Side-chain replacements in a nanobody against an SCP2 domain-containing protein

The site on this SCP2 domain-containing protein from Pseudomonadota mixes aromatic and aliphatic side chains with charged ones, mostly on helices and loops. A binder has to cover the nonpolar surface without stranding polar groups that would otherwise be solvated. All structures and binding effects here are model predictions, and experiments might show something different.

Target sequence: MAMIDKDAFVASLNQDPEFAVAGRFFNGSMKLDMGDDPVLLTFRDGKLANLSTANTFDAADVAIRGSEEDWHEFLQLVPKPFYHDMFAAVVREGFEWSGDVVTLFAYYGAFRRMFDVMRQNATL

Starting nanobody (VHH): EVKLVESGGGLVQPGGSLRLSCAASGSTLGYFMMGWYRQTPGKQRDLVADITFDGSTYYGDSVKGRFTISRDNTKNTVYLQMNSLKPEDTAVYYCYGYSSNFEEYWGQGTQVTVSS

The two are predicted to dock like this:
């Protein structure tokens, strides 16, 4: 079962002014391995241009993997400590990160805002 | 090698203010994110606030609107301005930091006591 309302998430993110500012120069991709629902997100100039099902071998600029249980905690509207932030979750809660560290840090504020919007559209 | 040092804790009356500082030494570029957790005896750690290198902030629900986190990257220092303090804010406040290579660092803690 999908953990987010994908259509609502895409619409909300593309209407979010904070994300539009924070991510306005980002042209790249992010892969989220959310248990049984892996997704590939493609961004162009502050917009989520595409959201699709990810294949196991899809390349992405940044990839984040976690168990379904950990994603349920991460996507709570008010998460537990260490689940509030992806960096903290990677260090403390068993999330795995891979990809381009320069991209991750350059756009971290955009990714933080994206996850806030995702929480508002979670179907937990 | 990397060290976080808190300062600014103490005793304050309800409604008062304190400003905590957390200075990082041993690396001028090692901290991507810095922040504060607090521990009250018998409770799990409570998220207070954190801030990333690019200035993105996060606040725990219990402190939103009362506390402000800021950073001075030229001094590798993070500040927590705590206003409208309540007895419930009484805790040991721990500074933490994450380096760009996912290394975690904690300070020794500073006591904040809000009591009339």

Numbering runs sequentially along each chain, not by an antibody scheme.

The first step replaces F with I at position 32, in CDR1, and is predicted to leave complex formation about unchanged. Isoleucine keeps the contacts with target F87, F105 and Y108 and adds target L104, while binder F102 loses touch with target V91. An aromatic ring appears unnecessary here. The starting design is kept.

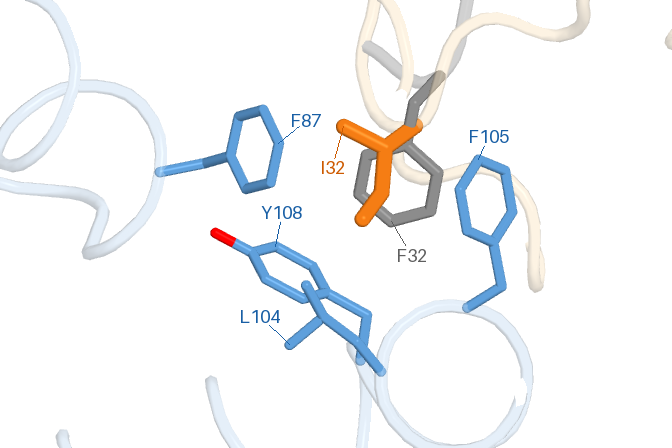
F to I at position 32 near target F87, L104, F105 and Y108, with the old side chain gray, the new one orange and target residues blue. Each close-up shows one of several predicted models, with close polar atoms joined by dashes; the discussion ignores those that don't recur across predictions.

With Y to S at position 98, in CDR3, modeling suggests a large loss of affinity. The tyrosine lies against target F87, A88 and V91, whereas the serine variant has no reliable placement on the target. A small polar side chain probably leaves this nonpolar patch uncovered, and the replacement is dropped.

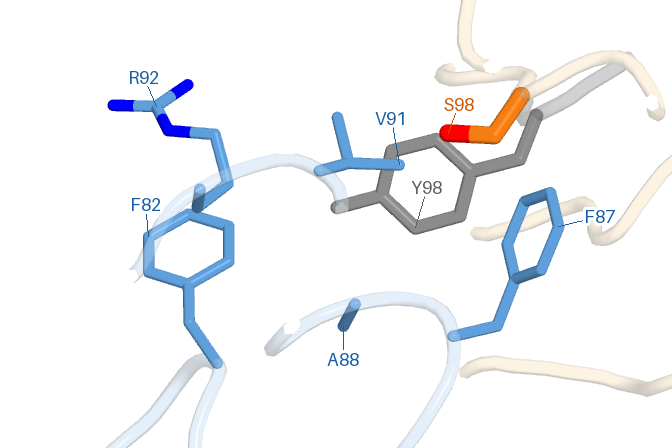
Y to S at position 98, with target F87, A88 and V91.

The next step combines F to Y at position 32, S to K at position 56 and F to I at position 102, and is expected to loosen binding greatly. Beforehand, F32 and F102 both meet target F87, and S56 grazes target G109 and R112. The variant's pose is uncertain. Lysine beside arginine, or the missing ring at 102, could be responsible; none of the replacements is kept.

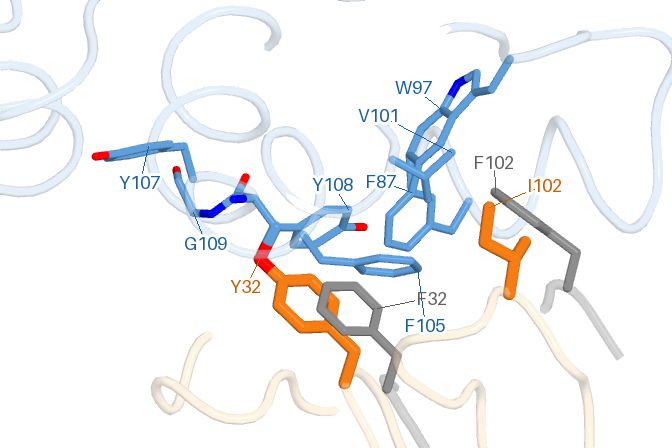
F to I at position 102 and F to Y at position 32, with target F87, W97, F105 and Y108.

Together, Y to F at position 98 and S to A at position 100 seem, in the model, to favor complex formation strongly. F98 retains target F87, A88 and V91 and also reaches target F82 and R92, while A100 stays against target F105. Binder L47 and Y96 gain target P81 and F82, respectively, although F32 loses its aromatic partners. Each replacement removes a hydroxyl, plausibly easing burial, but their shares cannot be separated. This becomes the best design so far.

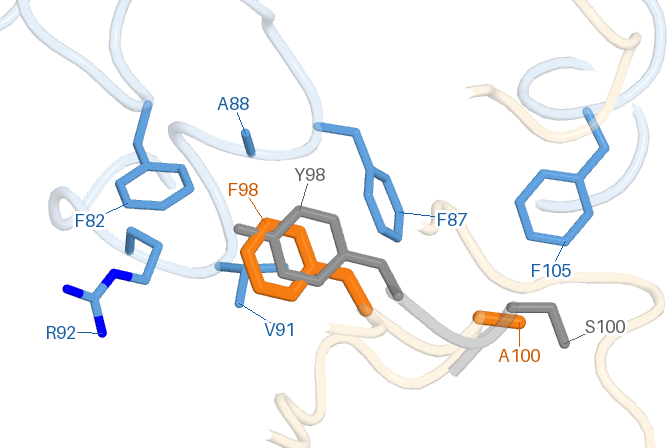
Y to F at position 98 and S to A at position 100, with target F82, F87, A88, V91, R92 and F105.

After Y to W at position 31, D to T at position 54 and F to Y at position 98, predicted affinity falls sharply. W31 still meets target F105, but T54 lacks the aspartate's hydrogen bond to the backbone of target G109. Y98 gives up target F82 and R92, and the contacts just gained by L47 and Y96 disappear. The restored hydroxyl may shift the binder's seating. The variant is discarded.

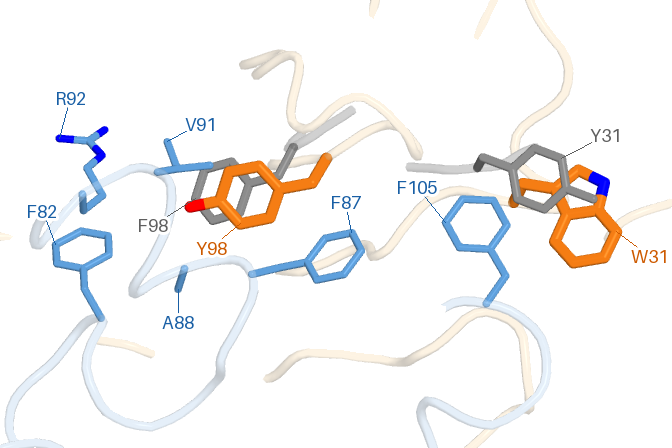
F to Y at position 98 and Y to W at position 31, with target F82, F87, V91, R92 and F105.

Making F to L at position 53, Y to R at position 96 and F to L at position 102 weakens modeled binding substantially. In the best design so far, F53 covers target F87, F105 and Y108, Y96 meets target F82, and F102 sits among target F87, V90, V91 and W97. No dependable pose remains, perhaps because so much aromatic surface goes at once. The set is not retained.

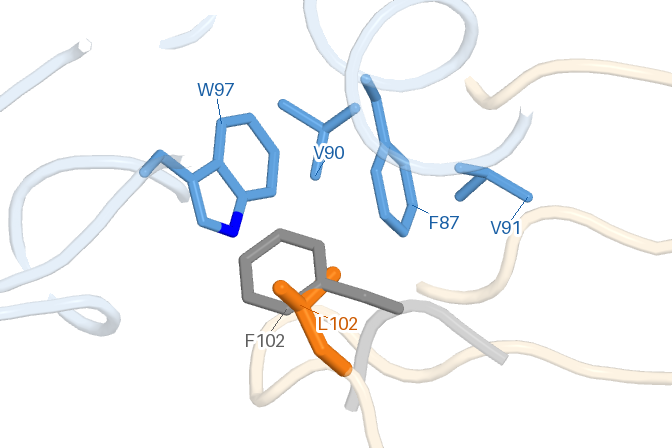
F to L at position 102, with target F87, V90, V91 and W97.

The combination of D to E at position 50, T to V at position 52 and F to Y at position 98 is predicted to disfavor the complex strongly. In CDR2, D50 hydrogen-bonds to target H84 and forms a salt bridge with target R112, and T52 rests against target Y108. The variant cannot be placed reliably and is dropped. Glutamate keeps the charge but may overreach, although the tyrosine at 98 could also contribute.

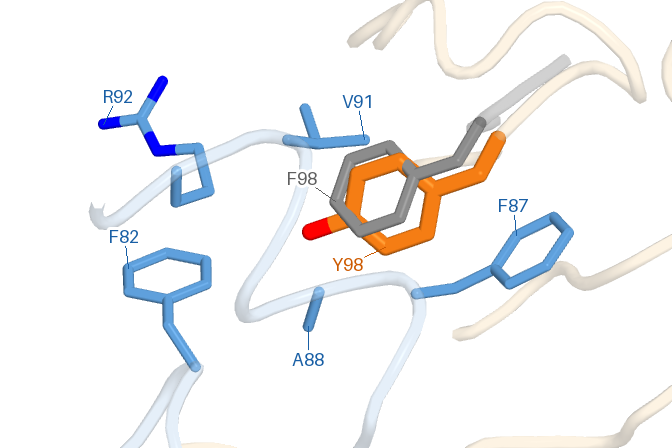
F to Y at position 98, with target F82, F87, A88, V91 and R92.

With Y to F at position 31, M to L at position 33 and E to I at position 103, the binder gains predicted affinity. F31 no longer holds target F105, L33 keeps target F87 but leaves target D85, and position 103 has no stable contact before or after. Binder F32, however, regains target F87, F105 and Y108. The gain may be indirect, through a resettling of CDR1. All three replacements enter the best design so far.

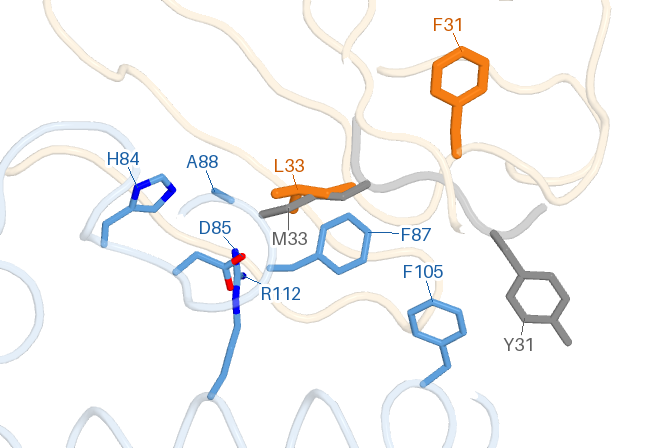
M to L at position 33 and Y to F at position 31, with target D85, F87 and F105.

The modeled complex suggests that T to S at position 57 with F to W at position 98 loosens binding markedly. Position 57 loses only a glancing contact with target R112. W98 keeps target F87, A88 and V91 but misses target F82 and R92, and binder L47, Y96 and A100 lose contacts too. The indole may be too bulky for close seating, and the pair is set aside.

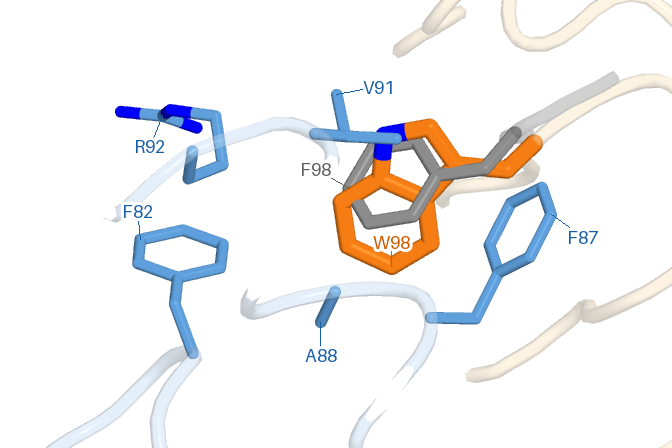
F to W at position 98, with target F82, F87, A88, V91 and R92.

On its own, D to W at position 50 is expected to hinder complex formation severely. Tryptophan cannot pair ionically with target R112 and puts a large ring where the carboxylate engages target H84. The model finds no trustworthy arrangement, plausibly because of both lost charge and crowding. D50 stays.

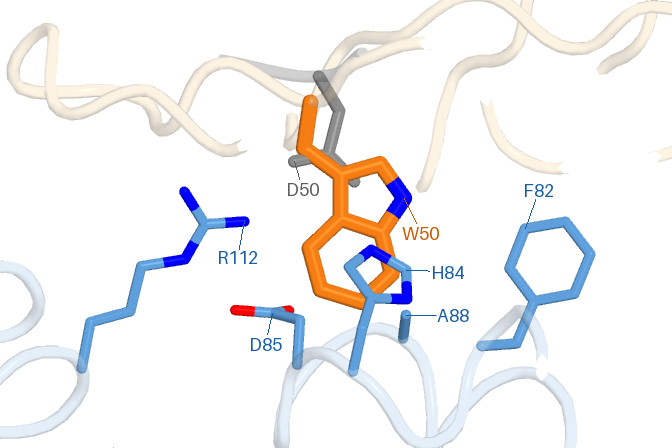
D to W at position 50, laid onto the earlier design's pose, with target H84, D85 and R112.

Upon Y to L at position 58, F to W at position 102 and E to V at position 104, modeling indicates much lower affinity. Y58 normally lies against target H84, F102 occupies the nonpolar patch by target W97, and E104 forms a salt bridge with target R92. The new pose is unresolved, so crowding at 102 and the lost charge at 104 are only candidate explanations. None is carried forward.

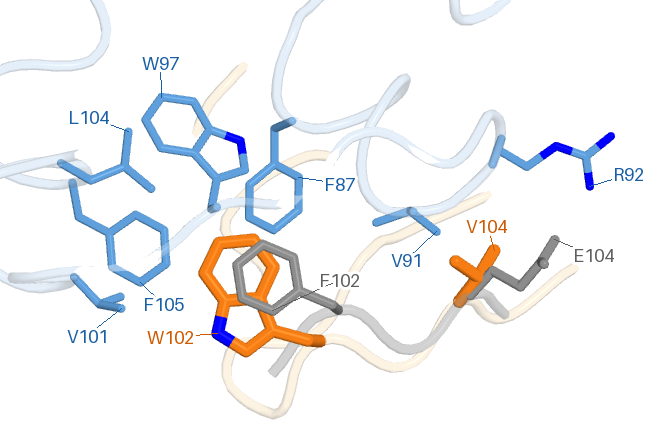
F to W at position 102 and E to V at position 104, laid onto the earlier design's pose, with target F87, V91, R92 and W97.

Pairing D to E at position 50 with S to W at position 56 gives far looser predicted binding. Both original residues engage target R112, D50 by its salt bridge and S56 by hydrogen bonds, including a backbone one. Longer side chains may not fit this polar network, and the variant has no well-defined pose. It is discarded.

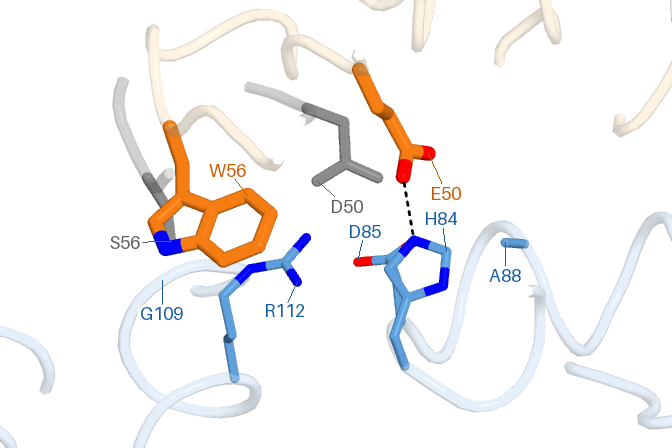
D to E at position 50 and S to W at position 56, with target H84, G109 and R112.

Taken together, F to I at position 32, S to L at position 56 and Y to K at position 58 strongly disfavor the computed complex. I32 behaves as before, but L56 trades hydrogen bonds with target R112 for contact with target G109. K58 gains a salt bridge to target D116 and a hydrogen bond to the target H84 backbone, yet sits near target R112 and R119. Repulsion and lost contacts at binder L33, L47 and Y96 may outweigh those gains. The set is dropped.

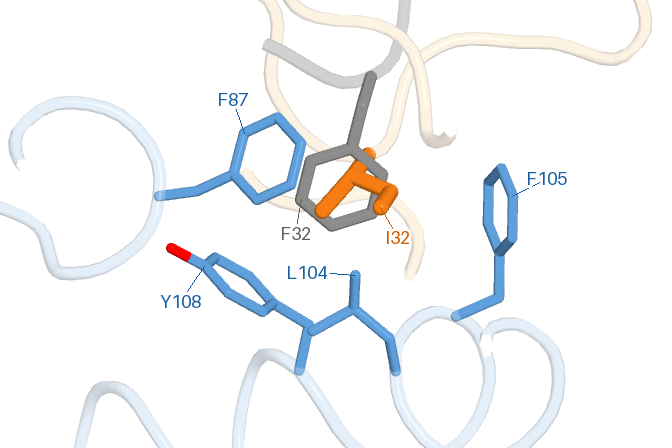
F to I at position 32, with target F87, L104, F105 and Y108.

With L to F at position 33, Y to F at position 96 and F to L at position 102, the binder is predicted to lose much of its affinity. F33 shifts from target F87 to target D85 and A88, and F96 releases target F82. L102 keeps the ring's partners, though perhaps less snugly. Binder S56 also loses its backbone hydrogen bond with target R112, and binder R45 approaches the like-charged target R92. These replacements are not kept.

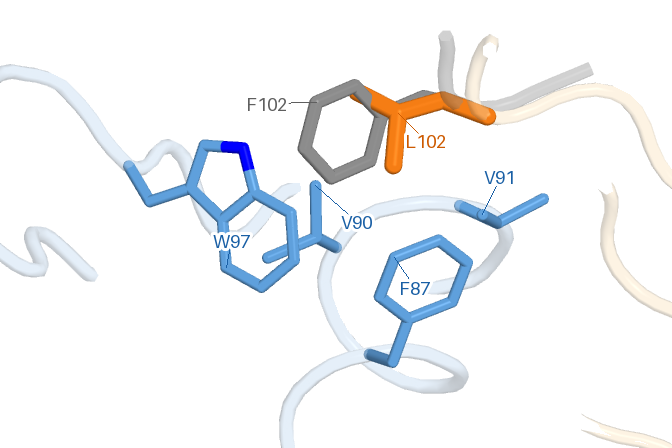
F to L at position 102, with target F87, V90, V91 and W97.

The model suggests that D to S at position 50 with F to D at position 98 greatly weakens binding. The pair removes the charge facing target R112 and puts a carboxylate against the nonpolar target F87, A88 and V91. Either could explain why no credible pose emerges, and neither is retained.

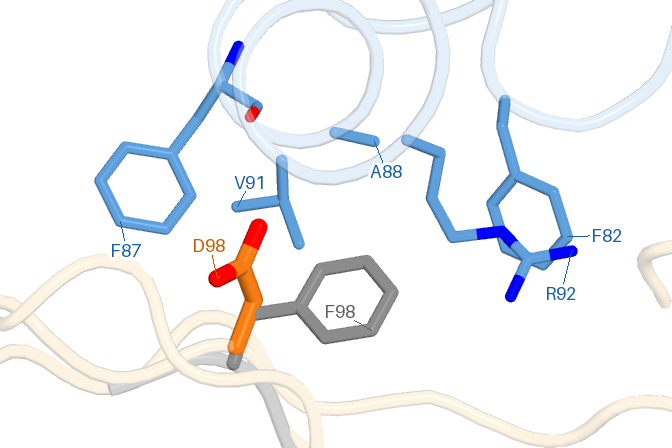
F to D at position 98, laid onto the earlier design's pose, with target F87, A88 and V91.

Relative to the best design so far, F to P at position 32 is predicted to favor complex formation. Proline meets the same target F87, F105 and Y108. Binder D54 gains a hydrogen bond to the target G109 backbone, while L33 leaves target F87. Less bulk or an altered loop shape may let CDR2 settle closer. This becomes the best design so far.

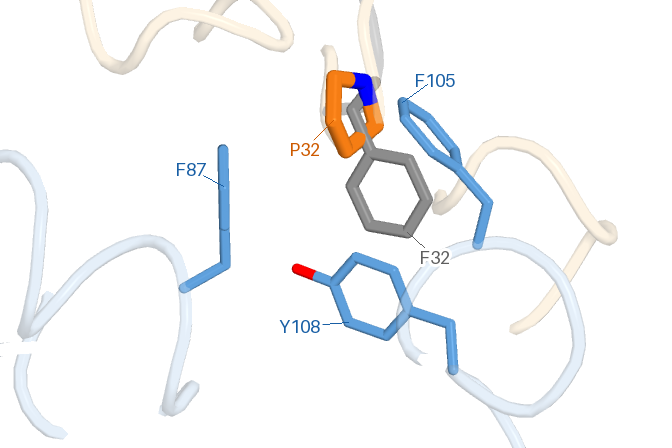
F to P at position 32, with target F87, F105 and Y108.

Following P to G at position 32, modeled affinity is essentially retained. Glycine only brushes the aromatic residues that proline touches. This suggests that proline's advantage owes more to its small size than to its rigidity or direct contacts. P32 remains.

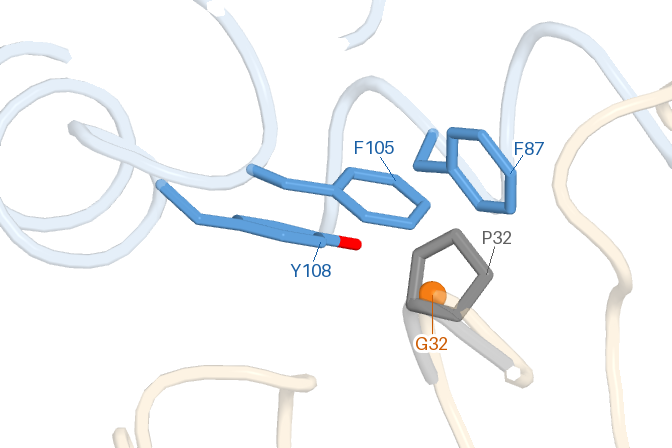
P to G at position 32, with target F87, F105 and Y108.

Combining T to H at position 52, Y to L at position 58 and F to P at position 98 is expected to loosen binding considerably. The original residues contact target Y108 and R112, target H84, and the patch around target F87, respectively. The variant's position is indeterminate. Proline at 98 removes the ring and could distort the backbone, though its effect is not isolated. The set is discarded.

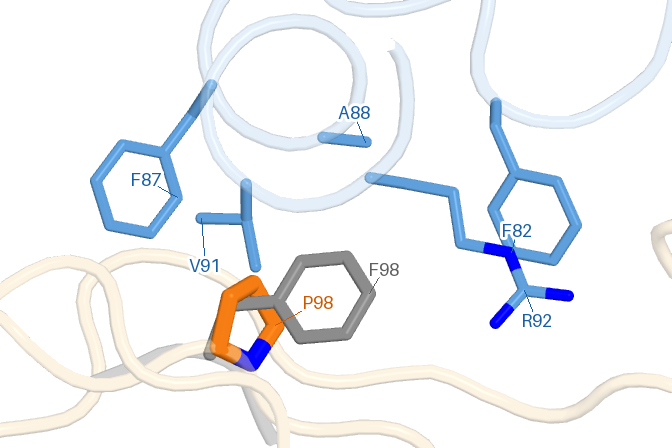
F to P at position 98, with target F82, F87, A88, V91 and R92.

The best design overall carries F31, P32, L33, F98, A100 and I103. It has a confidently modeled interface and is predicted to bind far better than the start.

Final sequence: EVKLVESGGGLVQPGGSLRLSCAASGSTLGFPLMGWYRQTPGKQRDLVADITFDGSTYYGDSVKGRFTISRDNTKNTVYLQMNSLKPEDTAVYYCYGFSANFIEYWGQGTQVTVSS

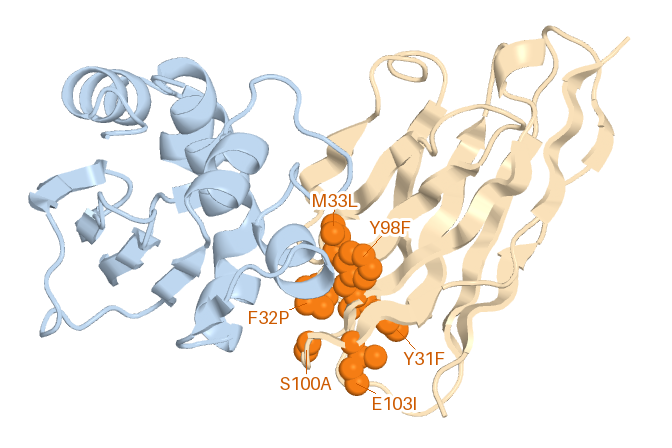
The final complex, with the target pale blue, the binder pale orange and side chains that differ from the start as orange spheres.

The predictions favor a nonpolar core flanked by acidic side chains. Binder position 98 is best served by phenylalanine, spanning target F82, F87, A88, V91 and R92; serine alone is very costly, and variants with tyrosine or tryptophan reach less of this surface. F102 covers target F87, V90, V91 and W97, although its alternatives appear only in combinations. A100 and F53 meet target F105, while Y37, Y96 and W106 surround target F82. Position 32 favors a small residue, proline or glycine.

On the polar side, the predictions favor short D50 between target H84 and R112, S56 hydrogen-bonded to target R112, D54 at the target G109 backbone, Y58 against target H84, and E104 opposite target R92. They argue against bulk in place of D50, small or charged residues at 98 and, more tentatively, added positive charge near target R112.